A phenylalanine on a helix, beside loops rich in arginine, lysine and histidine, marks the binding site on this target, a YcfA family protein from Methanocorpusculaceae.

Target sequence: MAVLKAETVKKAMKKKGFIVEAGRQKHPRYYFEDNGEIAAVKTHMSHNDQELTDFLQAQMAAQLHISKADFLEMISWKIEHEGIANIYREKGLL

Starting minibinder, 89 residues: SRLIRRLKRTFDELVEEPTDFMKLSDAKDALLDLAEETPAISDDEIDELWSSLDRFQENAMYDPDRVPAALARLRRAHDAVIAVAEANQ

Modelled complex:
Amino acid sequence: MAVLKAETVKKAMKKKGFIVEAGRQKHPRYYFEDNGEIAAVKTHMSHNDQELTDFLQAQMAAQLHISKADFLEMISWKIEHEGIANIYREKGLL
Amino acid sequence: SRLIRRLKRTFDELVEEPTDFMKLSDAKDALLDLAEETPAISDDEIDELWSSLDRFQENAMYDPDRVPAALARLRRAHDAVIAVAEANQ
């Protein structure tokens, strides 16, 4: 079972264009923005989780409306911001 | 209140479909929206409900023998949050 460090995931999310929604800091919500347009997706992380198990990885991928494989490619920097935006446009989420 | 009803609804839907990732996501959103408007709900209560939601679904997917205990924990955490929210309407 592969695990990911939560900090690695948070850094990748911010670099790829996900923005932290205002609110309580312990359970930040992330949304995706491209050129002023906000995608109809949100995902959650908890600062209490230091590692993302296979379950948490699958949960985040589902919240982001992408496959677990695409989620892992985003974290490993194989998919960049524009690639994510294209996926969302194809799905009608942008 | 509308937010309390939403949390109750998402809880019921998750229990009905324990392995549906979007039902879990909906329950987490409902919890955070309610918590944002209800300062009386403590961070510990939010964390316990959050953790019990994750544990319940994880067990439903990977360790069904643990589901009854995980559900009992989840119901206690859910009911605690609801009780605080209803007292502060």

All structures here are models, so every effect on binding is a prediction, not a measurement. Substitutions are always in the binder, and each mutant is compared with the parent sequence, the best design so far.

Problem: Asp54Asn changes a residue that touches target Phe55, hydrogen-bonds to target Gln59 and lies near the like-charged target Asp49. Is it worth pursuing?

Solution: Not for predicted binding, which is about unchanged. Asn54 keeps the Phe55 contact but loses both the repulsion and the hydrogen bond, which may cancel out.

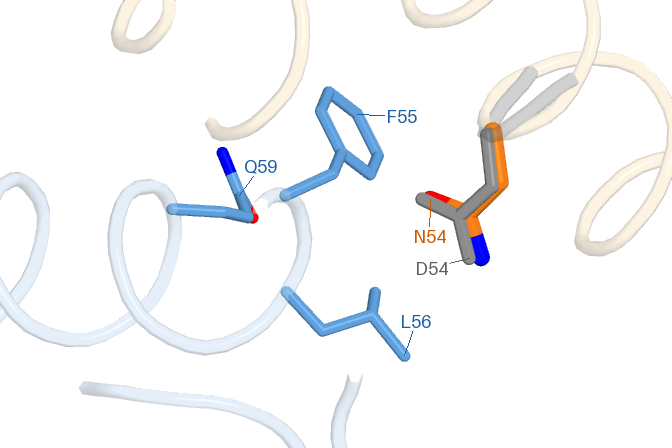
Asp54Asn (old side chain gray, new orange) with target Phe55, Leu56 and Gln59 (blue). Here and below, any dashes link polar atoms that lie close in one sampled model; the text counts only contacts that most of the models share.

Problem: In binder helix 3, Trp50 rests against target His27, His44 and Ser46, and Glu58 against target Phe55. Would Trp50Asn with Glu58Phe leave binding unaffected?

Solution: Yes, essentially, in the model. Asn50 retains only target His27, while Phe58 still meets target Phe55. The large indole seems dispensable, unless Phe58 compensates.

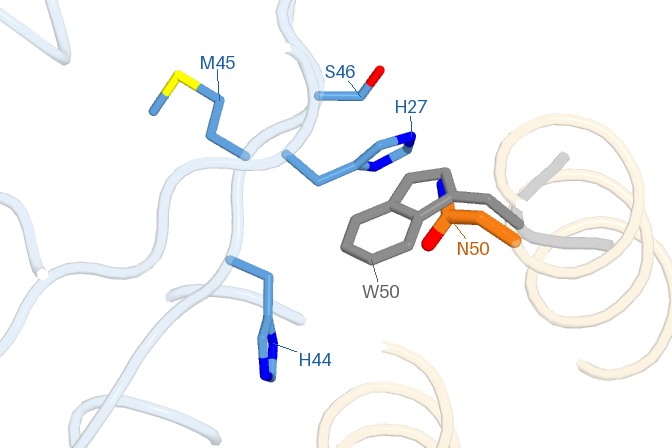
Trp50Asn with target His27, His44 and Ser46.

Problem: Ser25, in binder helix 2, touches target Gln63. Does Ser25Leu strengthen, weaken or preserve binding?

Solution: It strengthens predicted binding, and this mutant becomes the parent sequence. Leu25 spans target Lys42, His44 and Gln63, probably filling space that serine leaves empty. Binder Phe21 and Met22 gain contacts with target Gln63, and binder Asp29 gains a salt bridge to target Lys42.

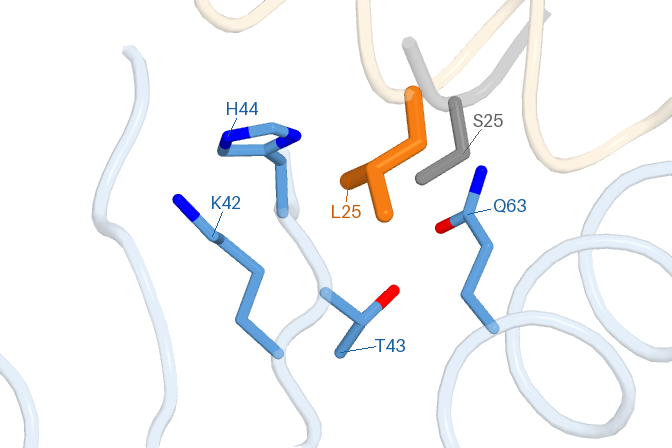
Ser25Leu with target Lys42, His44 and Gln63.

Problem: Binder Lys28 hydrogen-bonds to target Gln59, and binder Met61 touches target Phe55. Is Lys28Gly with Met61Trp worth pursuing?

Solution: No, it is predicted to bind worse. Trp61 still meets target Phe55, but Gly28 loses the hydrogen bond and may loosen its helix. Neither substitution can be blamed alone.

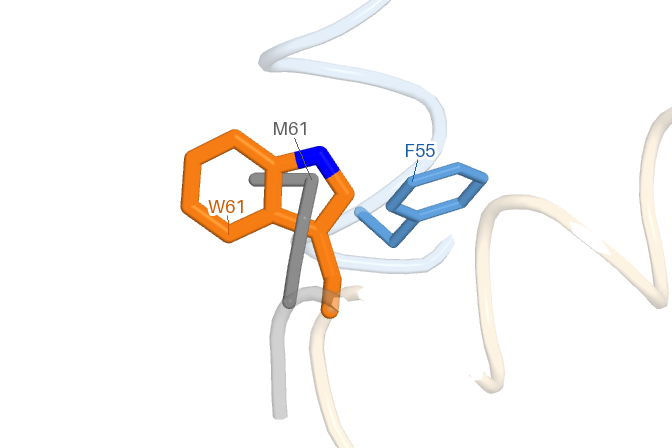
Met61Trp with target Phe55.

Problem: Thr38, in a binder loop, only grazes target Arg24. Is it true that Thr38Val leaves binding unaffected?

Solution: Yes, computed binding is much the same. Valine is equally peripheral, suggesting that the hydroxyl contributes little.

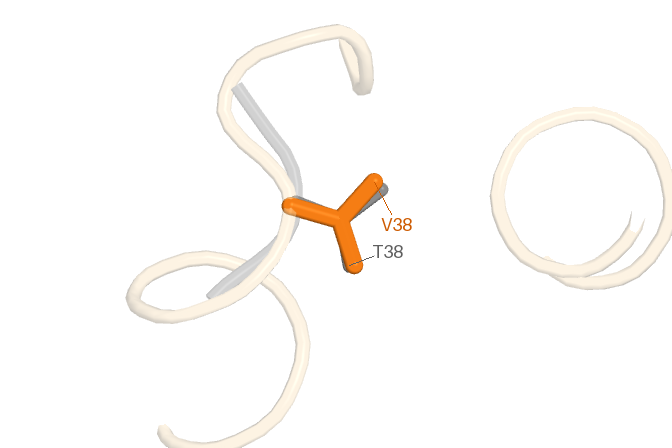
Thr38Val, with no target residue close enough to draw.

Problem: Binder Asp33 forms a salt bridge with target Arg29. What is your best estimate for Asp33Ser: stronger, weaker or preserved binding?

Solution: Weaker, by this prediction. The bridge disappears, Ser33 merely brushes target Lys42, and the binder shifts. The charge pair probably helps hold helix 2 in place.

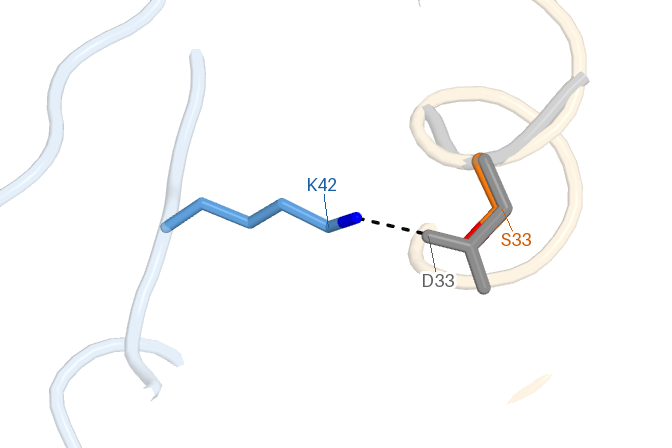
Asp33Ser with target Lys42, the old binder overlaid on the new pose.

Problem: Binder Met22 contacts target Gln63, while binder Ile41 scarcely reaches target Arg24. Does Met22Trp with Ile41Met merit pursuing?

Solution: No, modeled binding is worse. Trp22 lies against target Ala62 and His65 instead, and Met41 stays marginal. The bulky ring may fit poorly, though the pairing leaves the cause open.

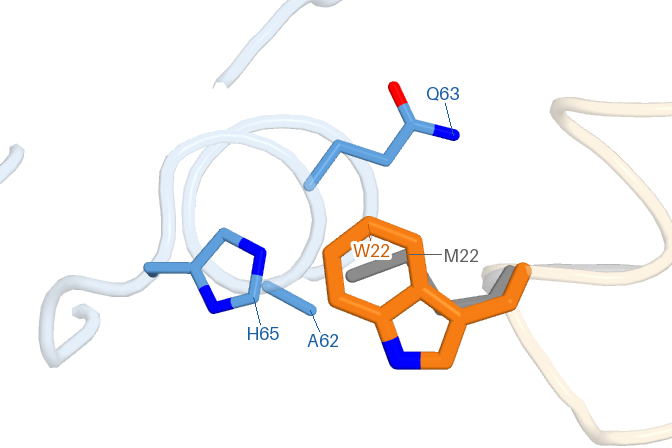
Met22Trp with target Ala62, Gln63 and His65.

Problem: Binder Phe21 nestles among target Phe55, Ala58, Gln59 and Ala62, and binder Ile46 touches target Arg24. Would Phe21Asp with Ile46Val leave binding unaffected?

Solution: No, predicted binding drops sharply. Asp21 keeps only target Ala62, and Val46 loses target Arg24. Placing a charge on a largely nonpolar patch is a likely contributor.

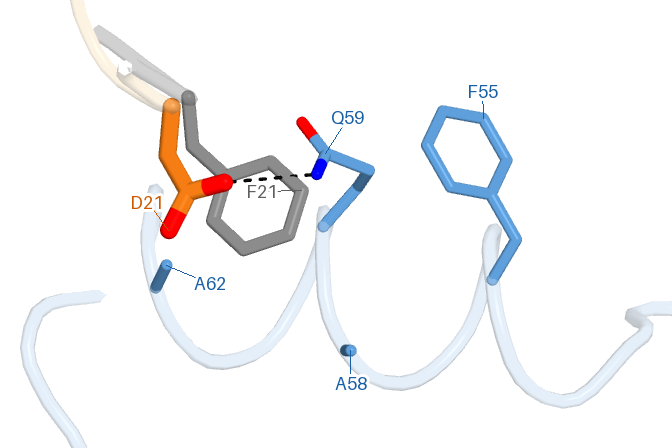
Phe21Asp with target Phe55, Ala58, Gln59 and Ala62.

Problem: Binder Leu25 contacts target Lys42, His44 and Gln63, and binder Glu58 contacts target Phe55. Does Leu25Ala with Glu58Ile strengthen, weaken or preserve binding?

Solution: It greatly weakens computed binding. Ile58 still meets target Phe55, but Ala25 reaches only target Gln63, and binder Asp29 loses its bridge to target Lys42. Undoing leucine's packing plausibly explains much of this.

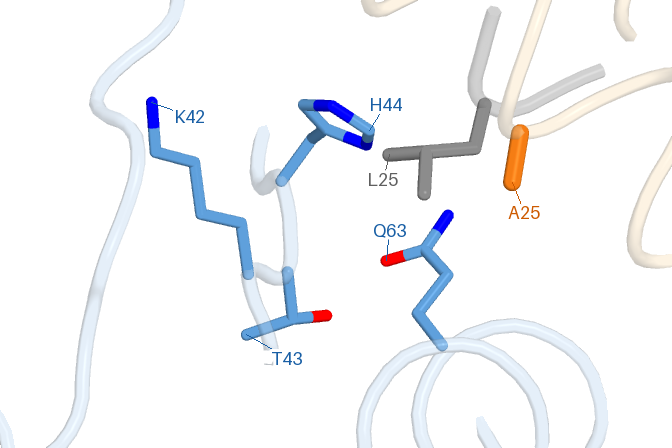
Leu25Ala with target Lys42, His44 and Gln63.

Problem: Binder Asp29 forms salt bridges with target Arg29 and Lys42 and hydrogen-bonds to target His44. Is Asp29Gln worth pursuing?

Solution: No, it is expected to bind worse. Gln29 hydrogen-bonds to the backbone of target Lys42, and the binder repositions. A neutral amide apparently cannot replace a carboxylate between two positive charges.

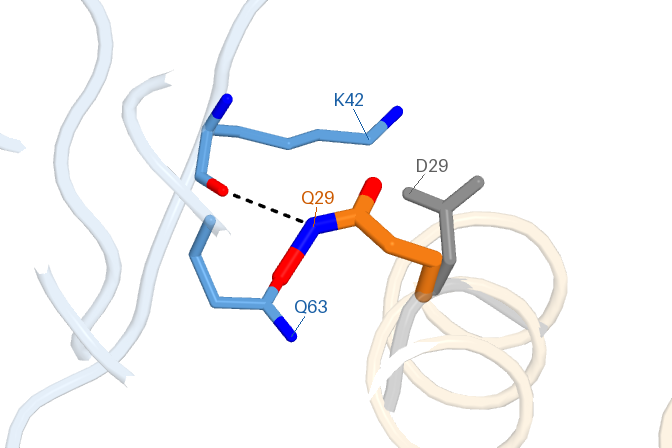
Asp29Gln with target Lys42 and Gln63, the old binder overlaid on the new pose.

Problem: Ser42, in a binder loop, makes no lasting target contact. Is it true that Ser42Asp leaves binding unaffected?

Solution: Yes, essentially, as modeled. Asp42 also finds no partner, so its charge is probably too remote to matter.

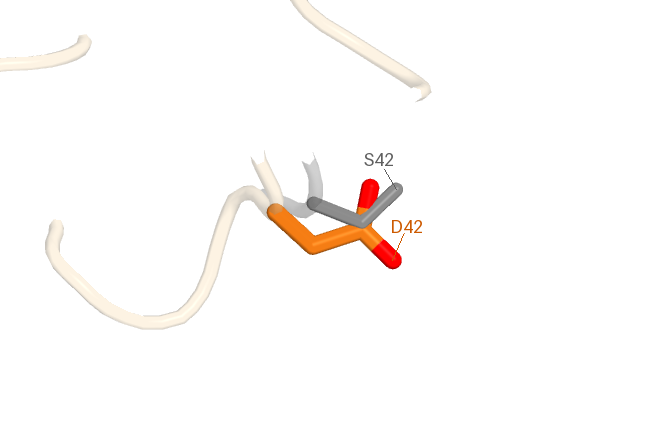
Ser42Asp, with no target residue close enough to draw.

Problem: Binder Glu17 has no regular target partner, while binder Leu25 spans target Lys42, His44 and Gln63. Does Glu17Asn with Leu25Asn strengthen, weaken or preserve binding?

Solution: Predicted binding is far weaker. Asn25 hydrogen-bonds to target His44 and touches Gln63, but neighboring binder residues lose their links to target Lys42 and Gln63. A polar contact seems a poor exchange for leucine's packing, although Glu17Asn may contribute.

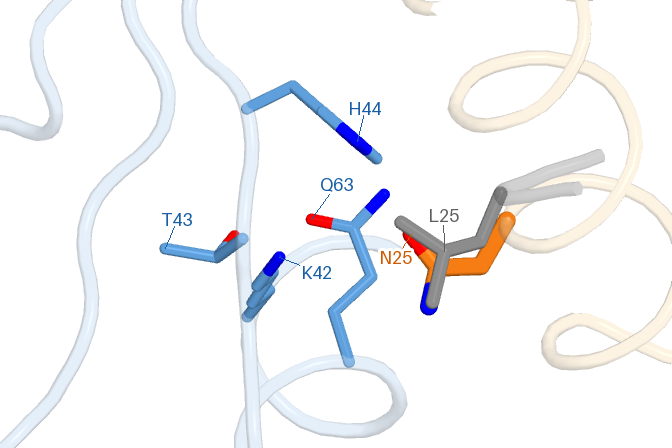
Leu25Asn with target Lys42, His44 and Gln63.

Problem: Leu25Val alone shortens the side chain that meets those same three target residues. Is this mutant worth pursuing?

Solution: No, it binds worse in the model. Val25 touches target Ala62 and Gln63 but misses Lys42 and His44, suggesting that this position needs reach as well as hydrophobicity.

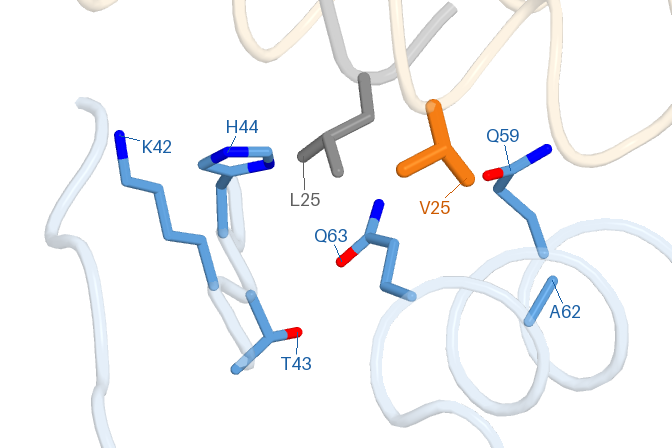
Leu25Val with target Lys42, His44, Ala62 and Gln63.

Problem: Binder Leu32 leans on target His27 and Arg29. Would Leu32Gly leave binding unaffected?

Solution: Yes, predicted binding is about the same, although Gly32 only skims target Arg29. The contacts do not explain this tolerance.

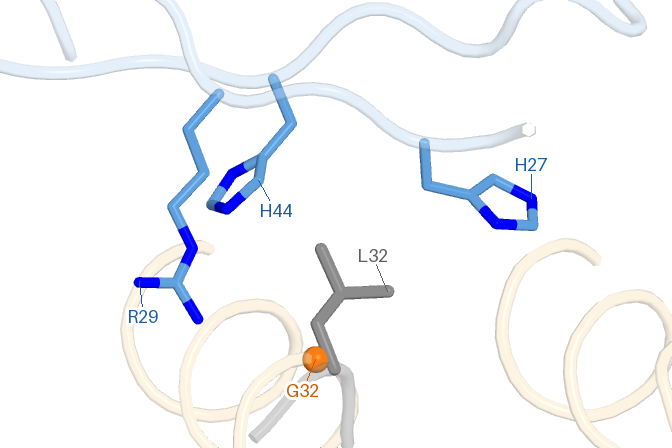
Leu32Gly with target His27, Arg29 and His44.

Problem: Asp29Ile replaces the carboxylate that engages target Arg29, Lys42 and His44. Do you expect stronger, weaker or preserved binding?

Solution: Far weaker, by this prediction. The model cannot place the binder reliably, so new contacts are unknown. A nonpolar side chain presumably leaves those polar partners unsatisfied.

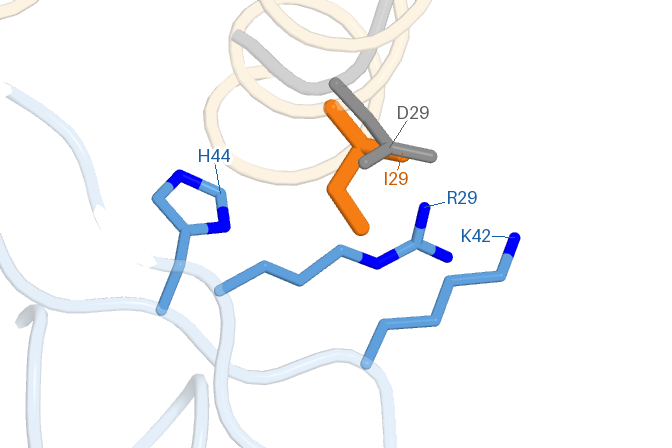
Asp29Ile with target Arg29, Lys42 and His44.

Problem: Phe21Asn replaces the ring lying against target Phe55, Ala58, Gln59 and Ala62. Does it merit pursuing?

Solution: No, computed binding is worse. Asn21 retains only target Ala62, so losing the ring's broad surface appears costly even without adding a charge.

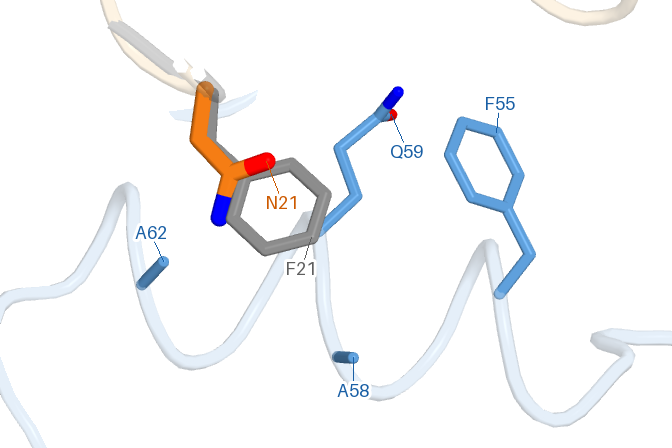
Phe21Asn with target Phe55, Ala58, Gln59 and Ala62.

Problem: Phe21Tyr adds a hydroxyl to the ring on that same target patch. Is it true that binding is unaffected?

Solution: Yes, essentially, in the prediction. Tyr21 loses target Phe55 but keeps Ala58, Gln59, Ala62 and a backbone hydrogen bond to Gln63. Either ring seems to cover enough of the target helix.

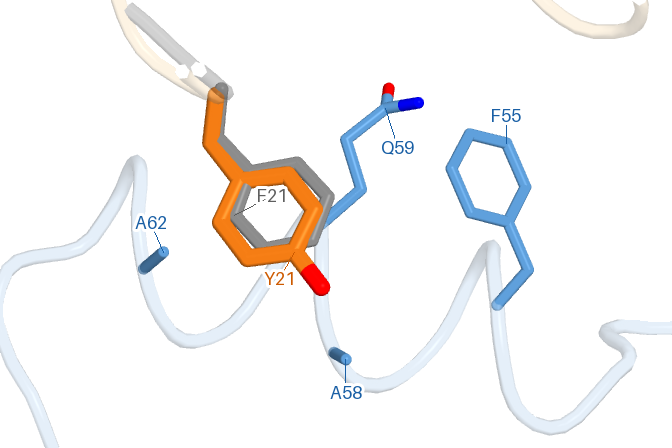
Phe21Tyr with target Phe55, Ala58, Gln59 and Ala62.

Problem: Binder Ala35 makes a backbone hydrogen bond to target Arg24. Does Ala35Glu strengthen, weaken or preserve binding?

Solution: It preserves modeled binding. Glu35 hardly reaches target Arg24 and forms no salt bridge, which may be why the added charge brings nothing.

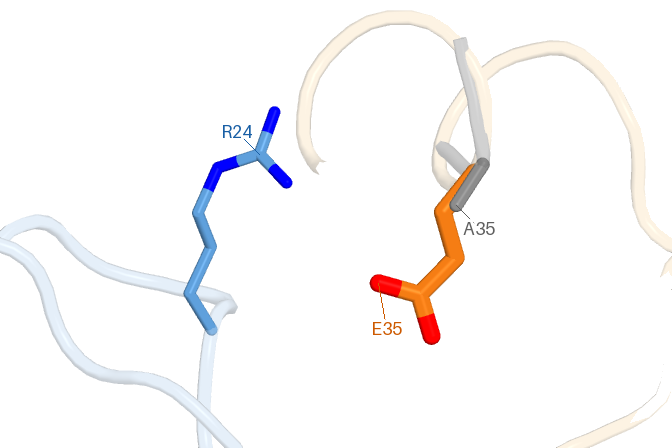
Ala35Glu with target Arg24.

Problem: Binder Leu24 touches target Gln59, while binder Asp54 hydrogen-bonds to it and contacts target Phe55. Is Leu24Met with Asp54Asn worth pursuing?

Solution: Yes, it is predicted to bind better and becomes the parent sequence. Met24 only brushes target Gln59 and Gln63, Asn54 keeps both contacts, and binder Gln57 gains a hydrogen bond to target Gln59, a possible source of the gain. Asp54Asn alone makes little difference in the starting design, so the benefit may come from Met24, the combination or the changed background.

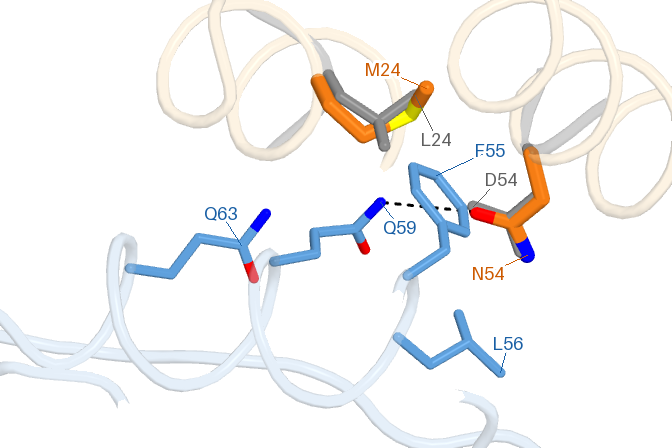
Leu24Met and Asp54Asn with target Phe55, Gln59 and Gln63.

The best design carries Leu24Met, Ser25Leu and Asp54Asn, and is predicted to bind far better than the start.

Final sequence: SRLIRRLKRTFDELVEEPTDFMKMLDAKDALLDLAEETPAISDDEIDELWSSLNRFQENAMYDPDRVPAALARLRRAHDAVIAVAEANQ

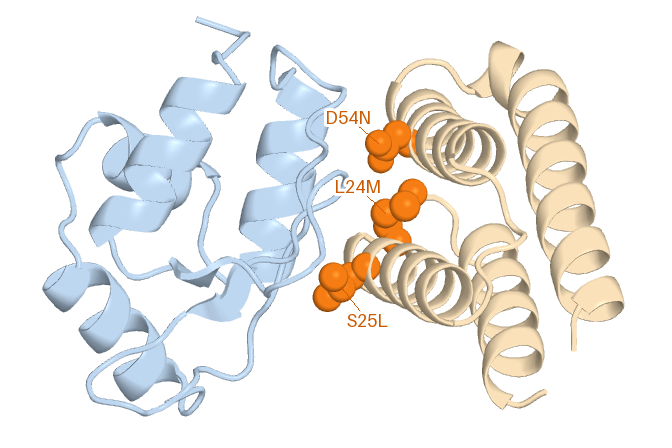
The final complex, target pale blue and binder pale orange, with substituted side chains as orange spheres.

The predictions favor a binder anchored through helix 2. They call for an aromatic ring at position 21 against the target helix, leucine at 25 reaching target Lys42, His44 and Gln63, and aspartates at 29 and 33 facing the target's positive loops. They also favor Met24 with Asn54, as a pair, around target Gln59.

Binder helix 3 surrounds target Phe55, though its Trp50 and Glu58 tolerate a joint change. Binder positions 32, 35, 38 and 42 accept the substitutions tried without predicted gain. The models argue against small polar residues at 21, shorter or polar ones at 25, and removing the charge at 29 or 33. They also disfavor Lys28Gly with Met61Trp, and Met22Trp with Ile41Met.